# Reading a minibinder interface on a bacterial hypoxanthine phosphoribosyltransferase

Target sequence: MEILFTQEAIQARVAELGREINQAYRSQDLTVVGILNGCFMFMGDLCKQFDASIQVDFARLSSYGNSDCPDEVKLLNDLRLDIRDRHVLIVDDILDTGQSLSKYREHLLTMGPRSVKLCTMIDKTARRQSAIEPDFYGFRIDDGFIVGYGLDFAERYRTLPAIYVLDPSETRAA

Starting binder, 80 residues: NFDAFELLIELMFIRMLQAVDRRYERRRARHARKGDKGSKEEAEEDKREYRREQRRLYRRFRRIMQLFRKLRRLVERLLQ

The two are predicted to dock like this:
Amino acid sequence: MEILFTQEAIQARVAELGREINQAYRSQDLTVVGILNGCFMFMGDLCKQFDASIQVDFARLSSYGNSDCPDEVKLLNDLRLDIRDRHVLIVDDILDTGQSLSKYREHLLTMGPRSVKLCTMIDKTARRQSAIEPDFYGFRIDDGFIVGYGLDFAERYRTLPAIYVLDPSETRAA
Amino acid sequence: NFDAFELLIELMFIRMLQAVDRRYERRRARHARKGDKGSKEEAEEDKREYRREQRRLYRRFRRIMQLFRKLRRLVERLLQ
């Protein structure tokens, strides 16, 4: 596999994103919702950049691998914290097709927040199937099979500190 | 130092992406403003050009980084 973004570039970009997000939300009540499992490395590094007054919650979404309802996103857990009248920032590792995150954003909007915005470490644009765009992104790429920094392939490579591109041969061996 | 140069290339890529984003957002804002409503066709063409520019930038970044890493490997072997 080939390195796409070094750990050093990731760290520098996350610090910059933290400043961008702090500026956008200035002293406002912010709840950050991480999409598990992929968000965990990015979410941890990103939240260290924020002011101490933020709230943190997490969500798990179904991928519908063998589901009878392939177009439906299933929430595997409710939010623990009340988001009424708060600004909400969804944090995920990647925006790819956008179908799950678009539906999840619509779901959160029904719960009475002041706003819902999206931040992803990777914005992968080639396969987008929804009008959704990230409000904040780490790196934007066209296409590629990427792993590391929370991104997995069959639950492998997720904890690599950098982001890599897998060769097609590496995806077949799995 | 090769590590510093590699990081510089990566950071330049994000700066160029941000510049592309800013140009596109200015065009969107002009079309959305009162008194200057562009056609749906014009807005869609702006978005297509935005995506083309992003793709060109990413592909150039990939090529430059691949060449840099090949050069780095060659230089490191010669200095063994």

Two binder helices face a site on the target enzyme that includes an N-terminal strand (E2 to F5), the following loop and helix, and a stretch from T125 to D143. Everything said here about structures and binding comes from computational prediction, with nothing measured.

Swaps always refer to the binder, and each variant is made from and compared with the best design so far.

## Variant 1

Problem: Does E10I improve predicted binding?

Solution: No, it makes it much worse. On helix 1, E10 hydrogen-bonds to target T6, including its backbone, and touches T6 and A9. Isoleucine contacts target F5 and A9 but cannot make those bonds, which probably explains the loss.

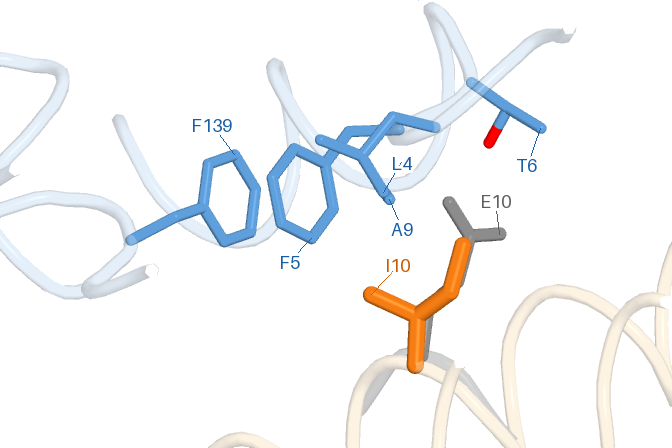
E10I near target F5, T6 and A9, with the old side chain gray, the new one orange and target residues blue. Here and below, any dashes link polar atoms that lie close in one sampled model; the description keeps to bonds found in a majority of the models.

## Variant 2

Problem: Rate Q54L + Y58W as positive, negative or null for predicted affinity.

Solution: Strongly negative, most likely. On helix 2, Q54 rests against target R140, and Y58 against target L4, I141 and D142. The variant has no reliable modelled placement, so neither swap can be singled out.

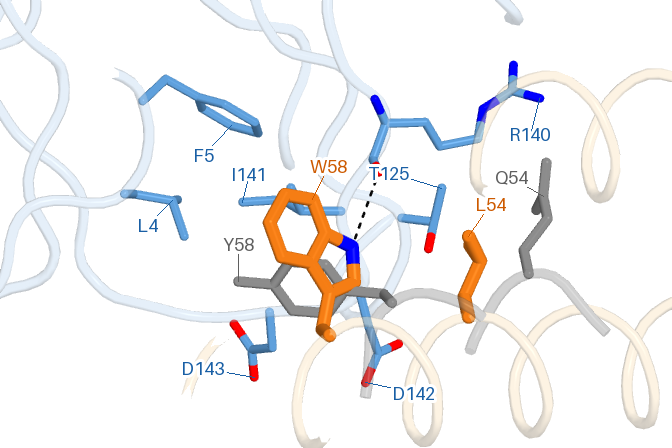
Q54L + Y58W near target L4, R140, I141 and D142.

## Variant 3

Problem: Summarise the predicted binding consequence of Y58W.

Solution: Greatly reduced binding. Even with Q54 intact, the larger ring leaves the model unsure where the binder sits. There are no dependable new contacts to explain why.

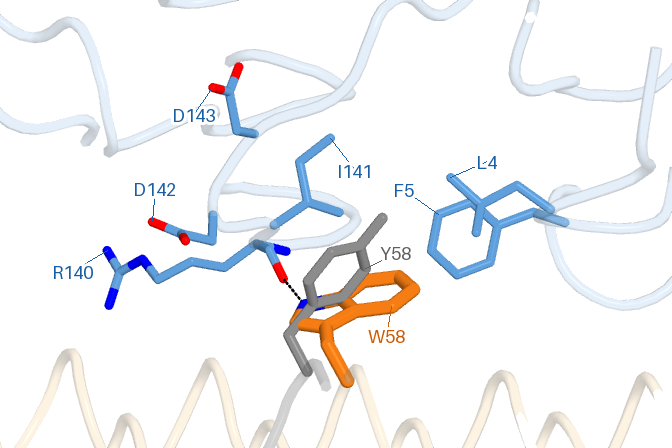
Y58W beside target L4, I141 and D142.

## Variant 4

Problem: Does F13T + R51G improve predicted binding?

Solution: No, it is far worse, with no convincing docking. F13, on helix 1, lies against target F5. R51, on helix 2, touches target T125 and salt-bridges to E133, despite the nearby positive R128 and R140. Both swaps remove bulk, and glycine may also loosen the helix.

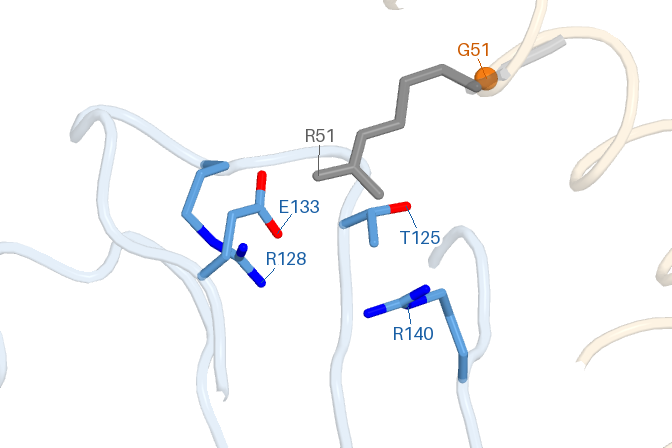
R51G overlaid on the earlier pose, near target T125, R128, E133 and R140.

## Variant 5

Problem: Rate F13Y + Y58W for predicted affinity.

Solution: Positive, most likely, and this becomes the best design so far. Y13 keeps the contact with target F5 and adds a hydrogen bond to the backbone of target R140. W58 meets the same residues as Y58. Binder R62 gains contact with target L4, while binder R59 loses its salt bridge to target D142.

Only Y13 separates this from variant 3, so its hydroxyl plausibly secures the placement. Whether W58 itself helps is unresolved.

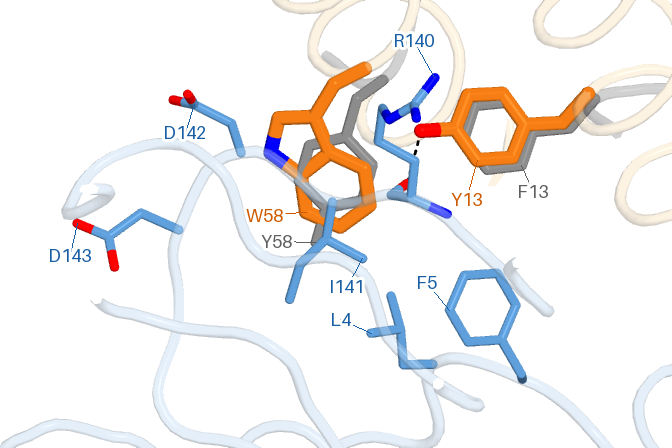
F13Y + Y58W near target L4, F5 and R140 to D142.

## Variant 6

Problem: Summarise the predicted effect of Y13E + I14V.

Solution: Sharply reduced binding, with an uncertain pose. Glutamate replaces the ring beside target F5 with a charge, and valine shortens a side chain touching target R13 and F139. Either could weaken helix 1's fit.

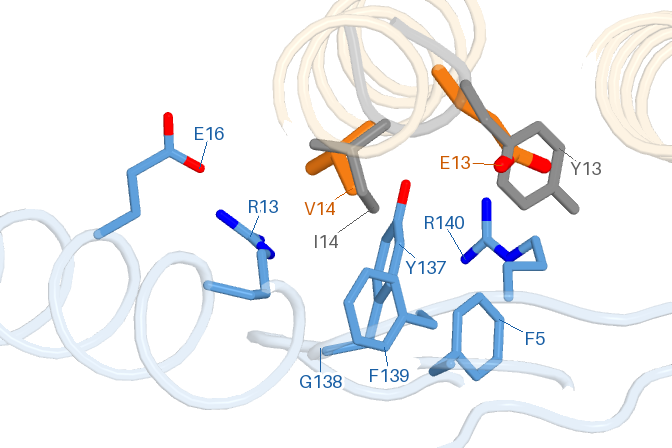
Y13E + I14V near target F5, R13, F139 and R140.

## Variant 7

Problem: Does D21S + R51K improve predicted binding?

Solution: No, it worsens greatly, and no trustworthy pose emerges. D21, on helix 1, touches and hydrogen-bonds to target Y137 and salt-bridges to R140. Serine gives up that charge, while lysine keeps R51's charge but changes its reach. Their effects cannot be separated.

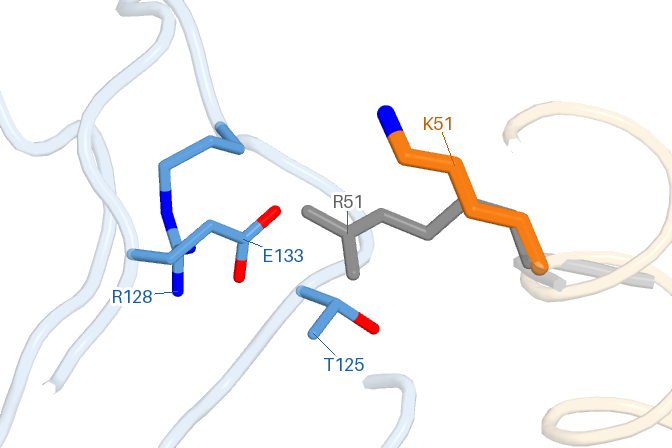
R51K overlaid on the earlier pose, near target T125, R128 and E133.

## Variant 8

Problem: Rate Y50R for predicted affinity.

Solution: Negative, most likely. Y50, on helix 2, hydrogen-bonds to target R140. Arginine instead brings a like charge near R140 and pairs with target E133, which binder R51 releases. The salt bridge seems merely to change hands, and a new hydrogen bond from binder Q54 to R140 does not rescue the variant.

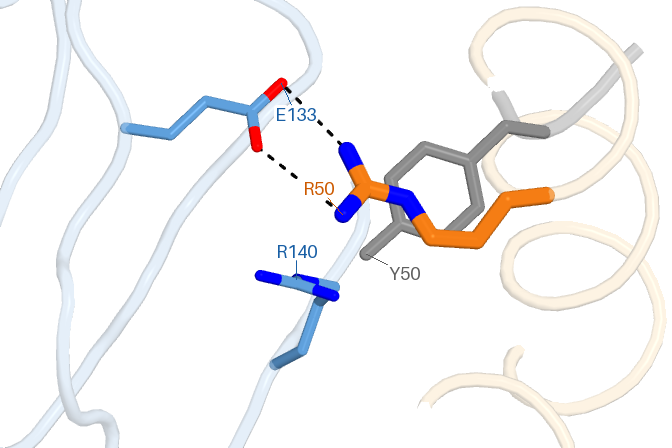
Y50R beside target E133 and R140.

## Variant 9

Problem: Summarise the predicted binding consequence of Q54L.

Solution: Much reduced binding, and the binder's placement becomes doubtful. Glutamine's polar amide may suit the neighbouring target R140 better than leucine's hydrocarbon tip.

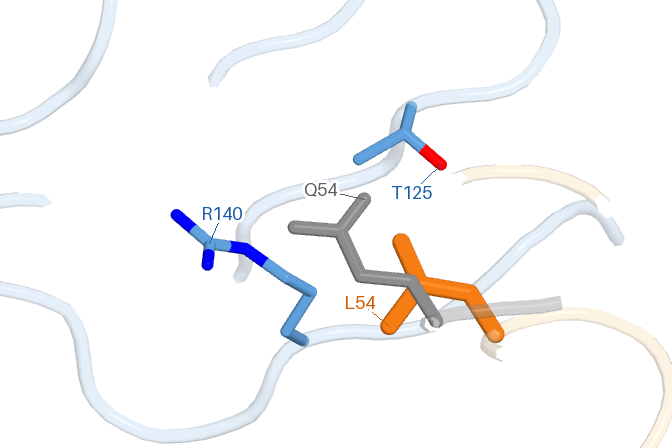
Q54L near target T125 and R140.

## Variant 10

Problem: Does Q54L + W58Y improve predicted binding?

Solution: No, it is far worse. L54 still touches target R140 and Y58 keeps W58's partners, but binder K47 loses its salt bridge to target E133. These contacts explain little of so large a drop, though leucine at 54 has now fared badly with either ring at 58.

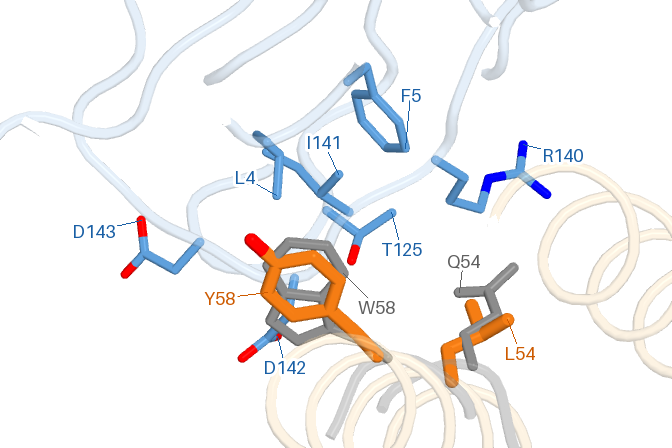
Q54L + W58Y near target L4, R140, I141 and D142.

## Variant 11

Problem: Rate Y13F + R51Y for predicted affinity.

Solution: Strongly negative, most likely, with no settled pose. The swaps remove the hydroxyl that bonds to target R140's backbone and a charge that pairs with target E133. F13 with W58 already fared poorly in variant 3, so R51Y need not be responsible.

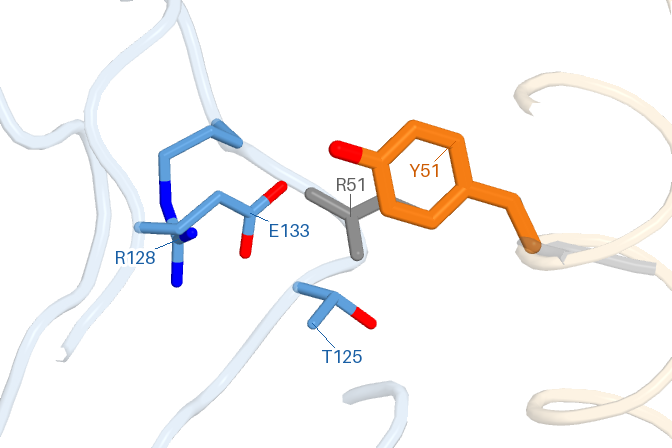
R51Y overlaid on the earlier pose, near target T125, R128 and E133.

## Variant 12

Problem: Summarise the predicted effect of L17T.

Solution: Essentially unaltered binding. L17, on helix 1, leans on target R140, whereas the smaller threonine only grazes target Y137. The leucine contact appears dispensable, but with no gain the swap is not kept.

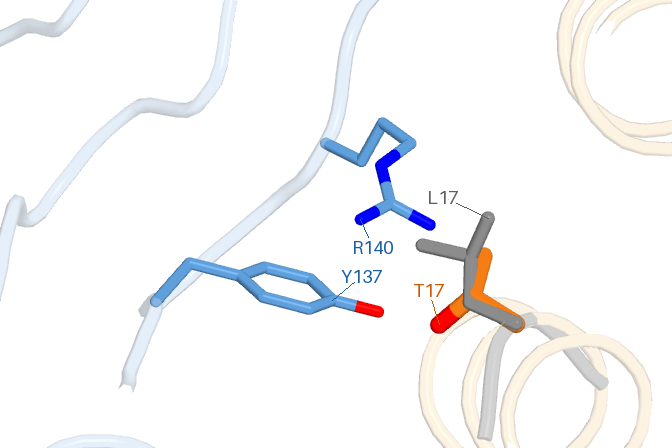
L17T near target Y137 and R140.

## Variant 13

Problem: Does D21Y improve predicted binding?

Solution: No, it makes it far worse, leaving no dependable pose. A bulky neutral ring replaces the small carboxylate linking target Y137 and R140. Lost charge pairing is a likely cause, perhaps compounded by crowding.

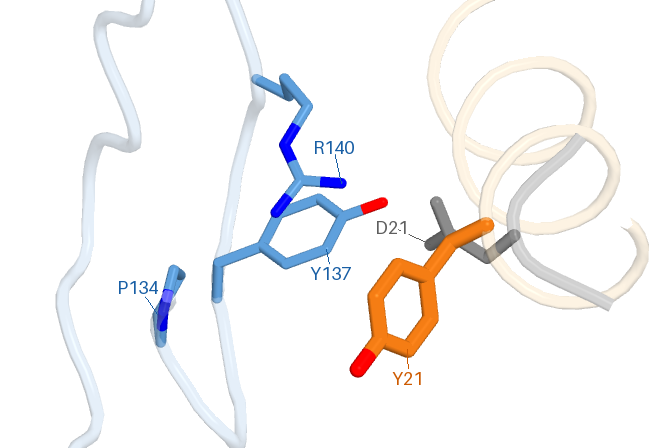
D21Y near target P134, Y137 and R140.

## Variant 14

Problem: Rate D21L + R51E for predicted affinity.

Solution: Strongly negative, most likely, and the docking is unreliable. Leucine cannot salt-bridge to target R140, and glutamate would repel target E133. Neither swap is isolated, but every variant lacking D21 has dropped steeply.

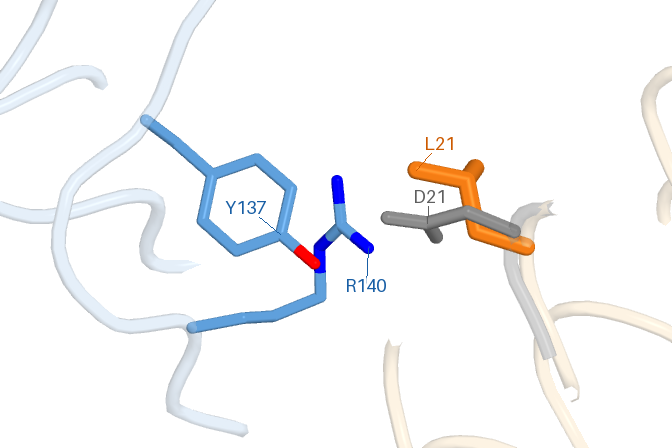
D21L overlaid on the earlier pose, near target Y137 and R140.

## Variant 15

Problem: Summarise the predicted binding consequence of E10Q.

Solution: Enhanced binding, making this the best design so far. Glutamine keeps the hydrogen bonds to target T6 and the contacts with T6 and A9. Elsewhere, binder R69 gains a salt bridge to target E2, and binder Y50 loses its hydrogen bond to target R140. The local contacts do not explain the gain, but a neutral amide may cost less to shield from water than a carboxylate.

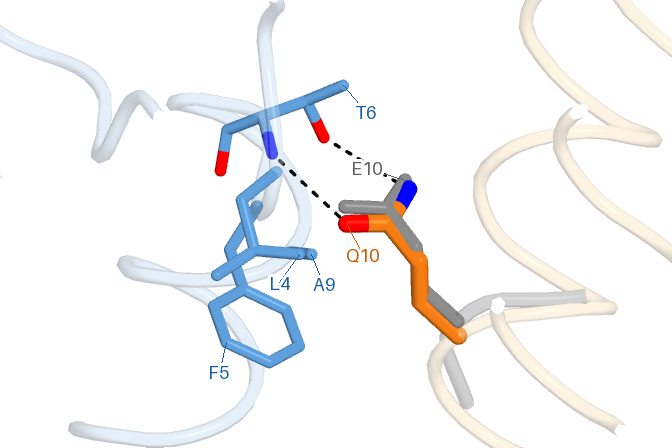
E10Q beside target F5, T6 and A9.

## Variant 16

Problem: Does Q10I + Y50R improve predicted binding?

Solution: No, it is much worse. I10 touches target F5, A9 and F139 but forfeits the bonds to T6. Y50 only brushes target R140, and its replacement salt-bridges to E133. Binder E6 and Y13 lose contact with target T6 and F5, respectively. Both replacements were unfavorable singly in earlier designs, so both may contribute.

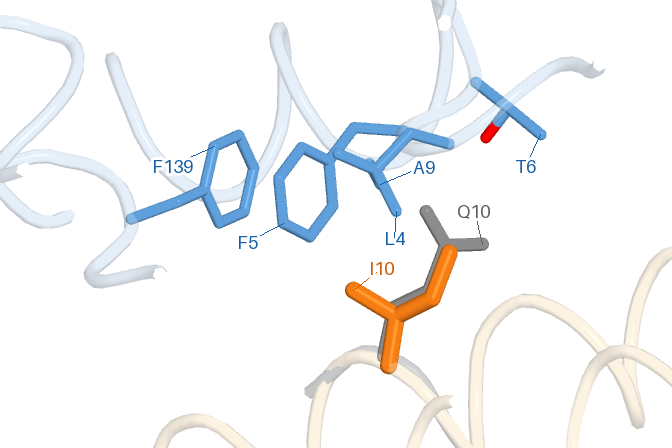
Q10I near target F5, T6, A9 and F139.

## Variant 17

Problem: Rate L7A + Q18D for predicted affinity.

Solution: Negative, most likely. On helix 1, A7 retains L7's contacts with target E8 and A9. Q18 skims target R13, E20 and Y137, while D18 skims only Y137. Binder Q10 gains contact with target F5, and binder L11 with target A12 and R13, but binder Y13 and D21 no longer press against target F5 and Y137, respectively. The helix may have shifted, through either swap.

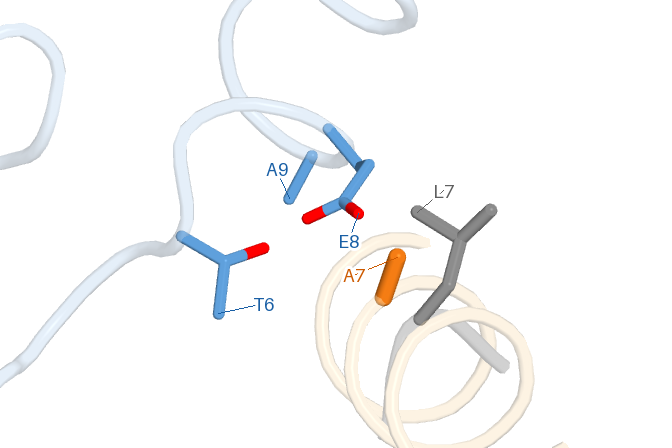
L7A near target T6, E8 and A9.

## What this target wants from a binder

The overall best is variant 15, carrying E10Q + F13Y + Y58W. Its interface is modelled with confidence, and its predicted binding is far better than the starting design's.

Final binder: NFDAFELLIQLMYIRMLQAVDRRYERRRARHARKGDKGSKEEAEEDKREYRREQRRLWRRFRRIMQLFRKLRRLVERLLQ

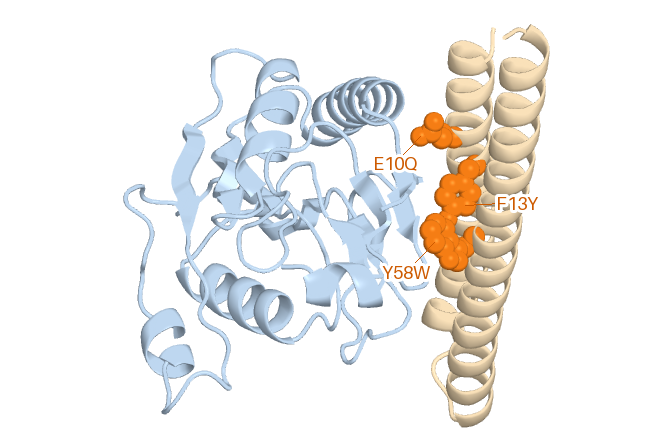
The whole final complex, target pale blue and binder pale orange, with side chains that differ from the start as orange spheres.

On binder helix 1, the predictions favor a neutral hydrogen-bonding glutamine at 10 for target T6, a tyrosine at 13 that reaches both target F5 and the R140 backbone, and an aspartate at 21 for target Y137 and R140. Position 17 tolerates threonine.

On helix 2, they favor polar glutamine at 54 beside target R140. The aromatic at 58 covers target L4, I141 and D142, with tryptophan faring well only alongside Y13. Positive side chains at binder 47 and 51 pair with target E133, and those at 62 and 69 with target E2, though none is tested alone.

The predictions argue against isoleucine at 10, leucine at 54, arginine at 50 and replacing D21. Throughout, trading a well-placed polar group for a more hydrophobic one tends to weaken modelled binding.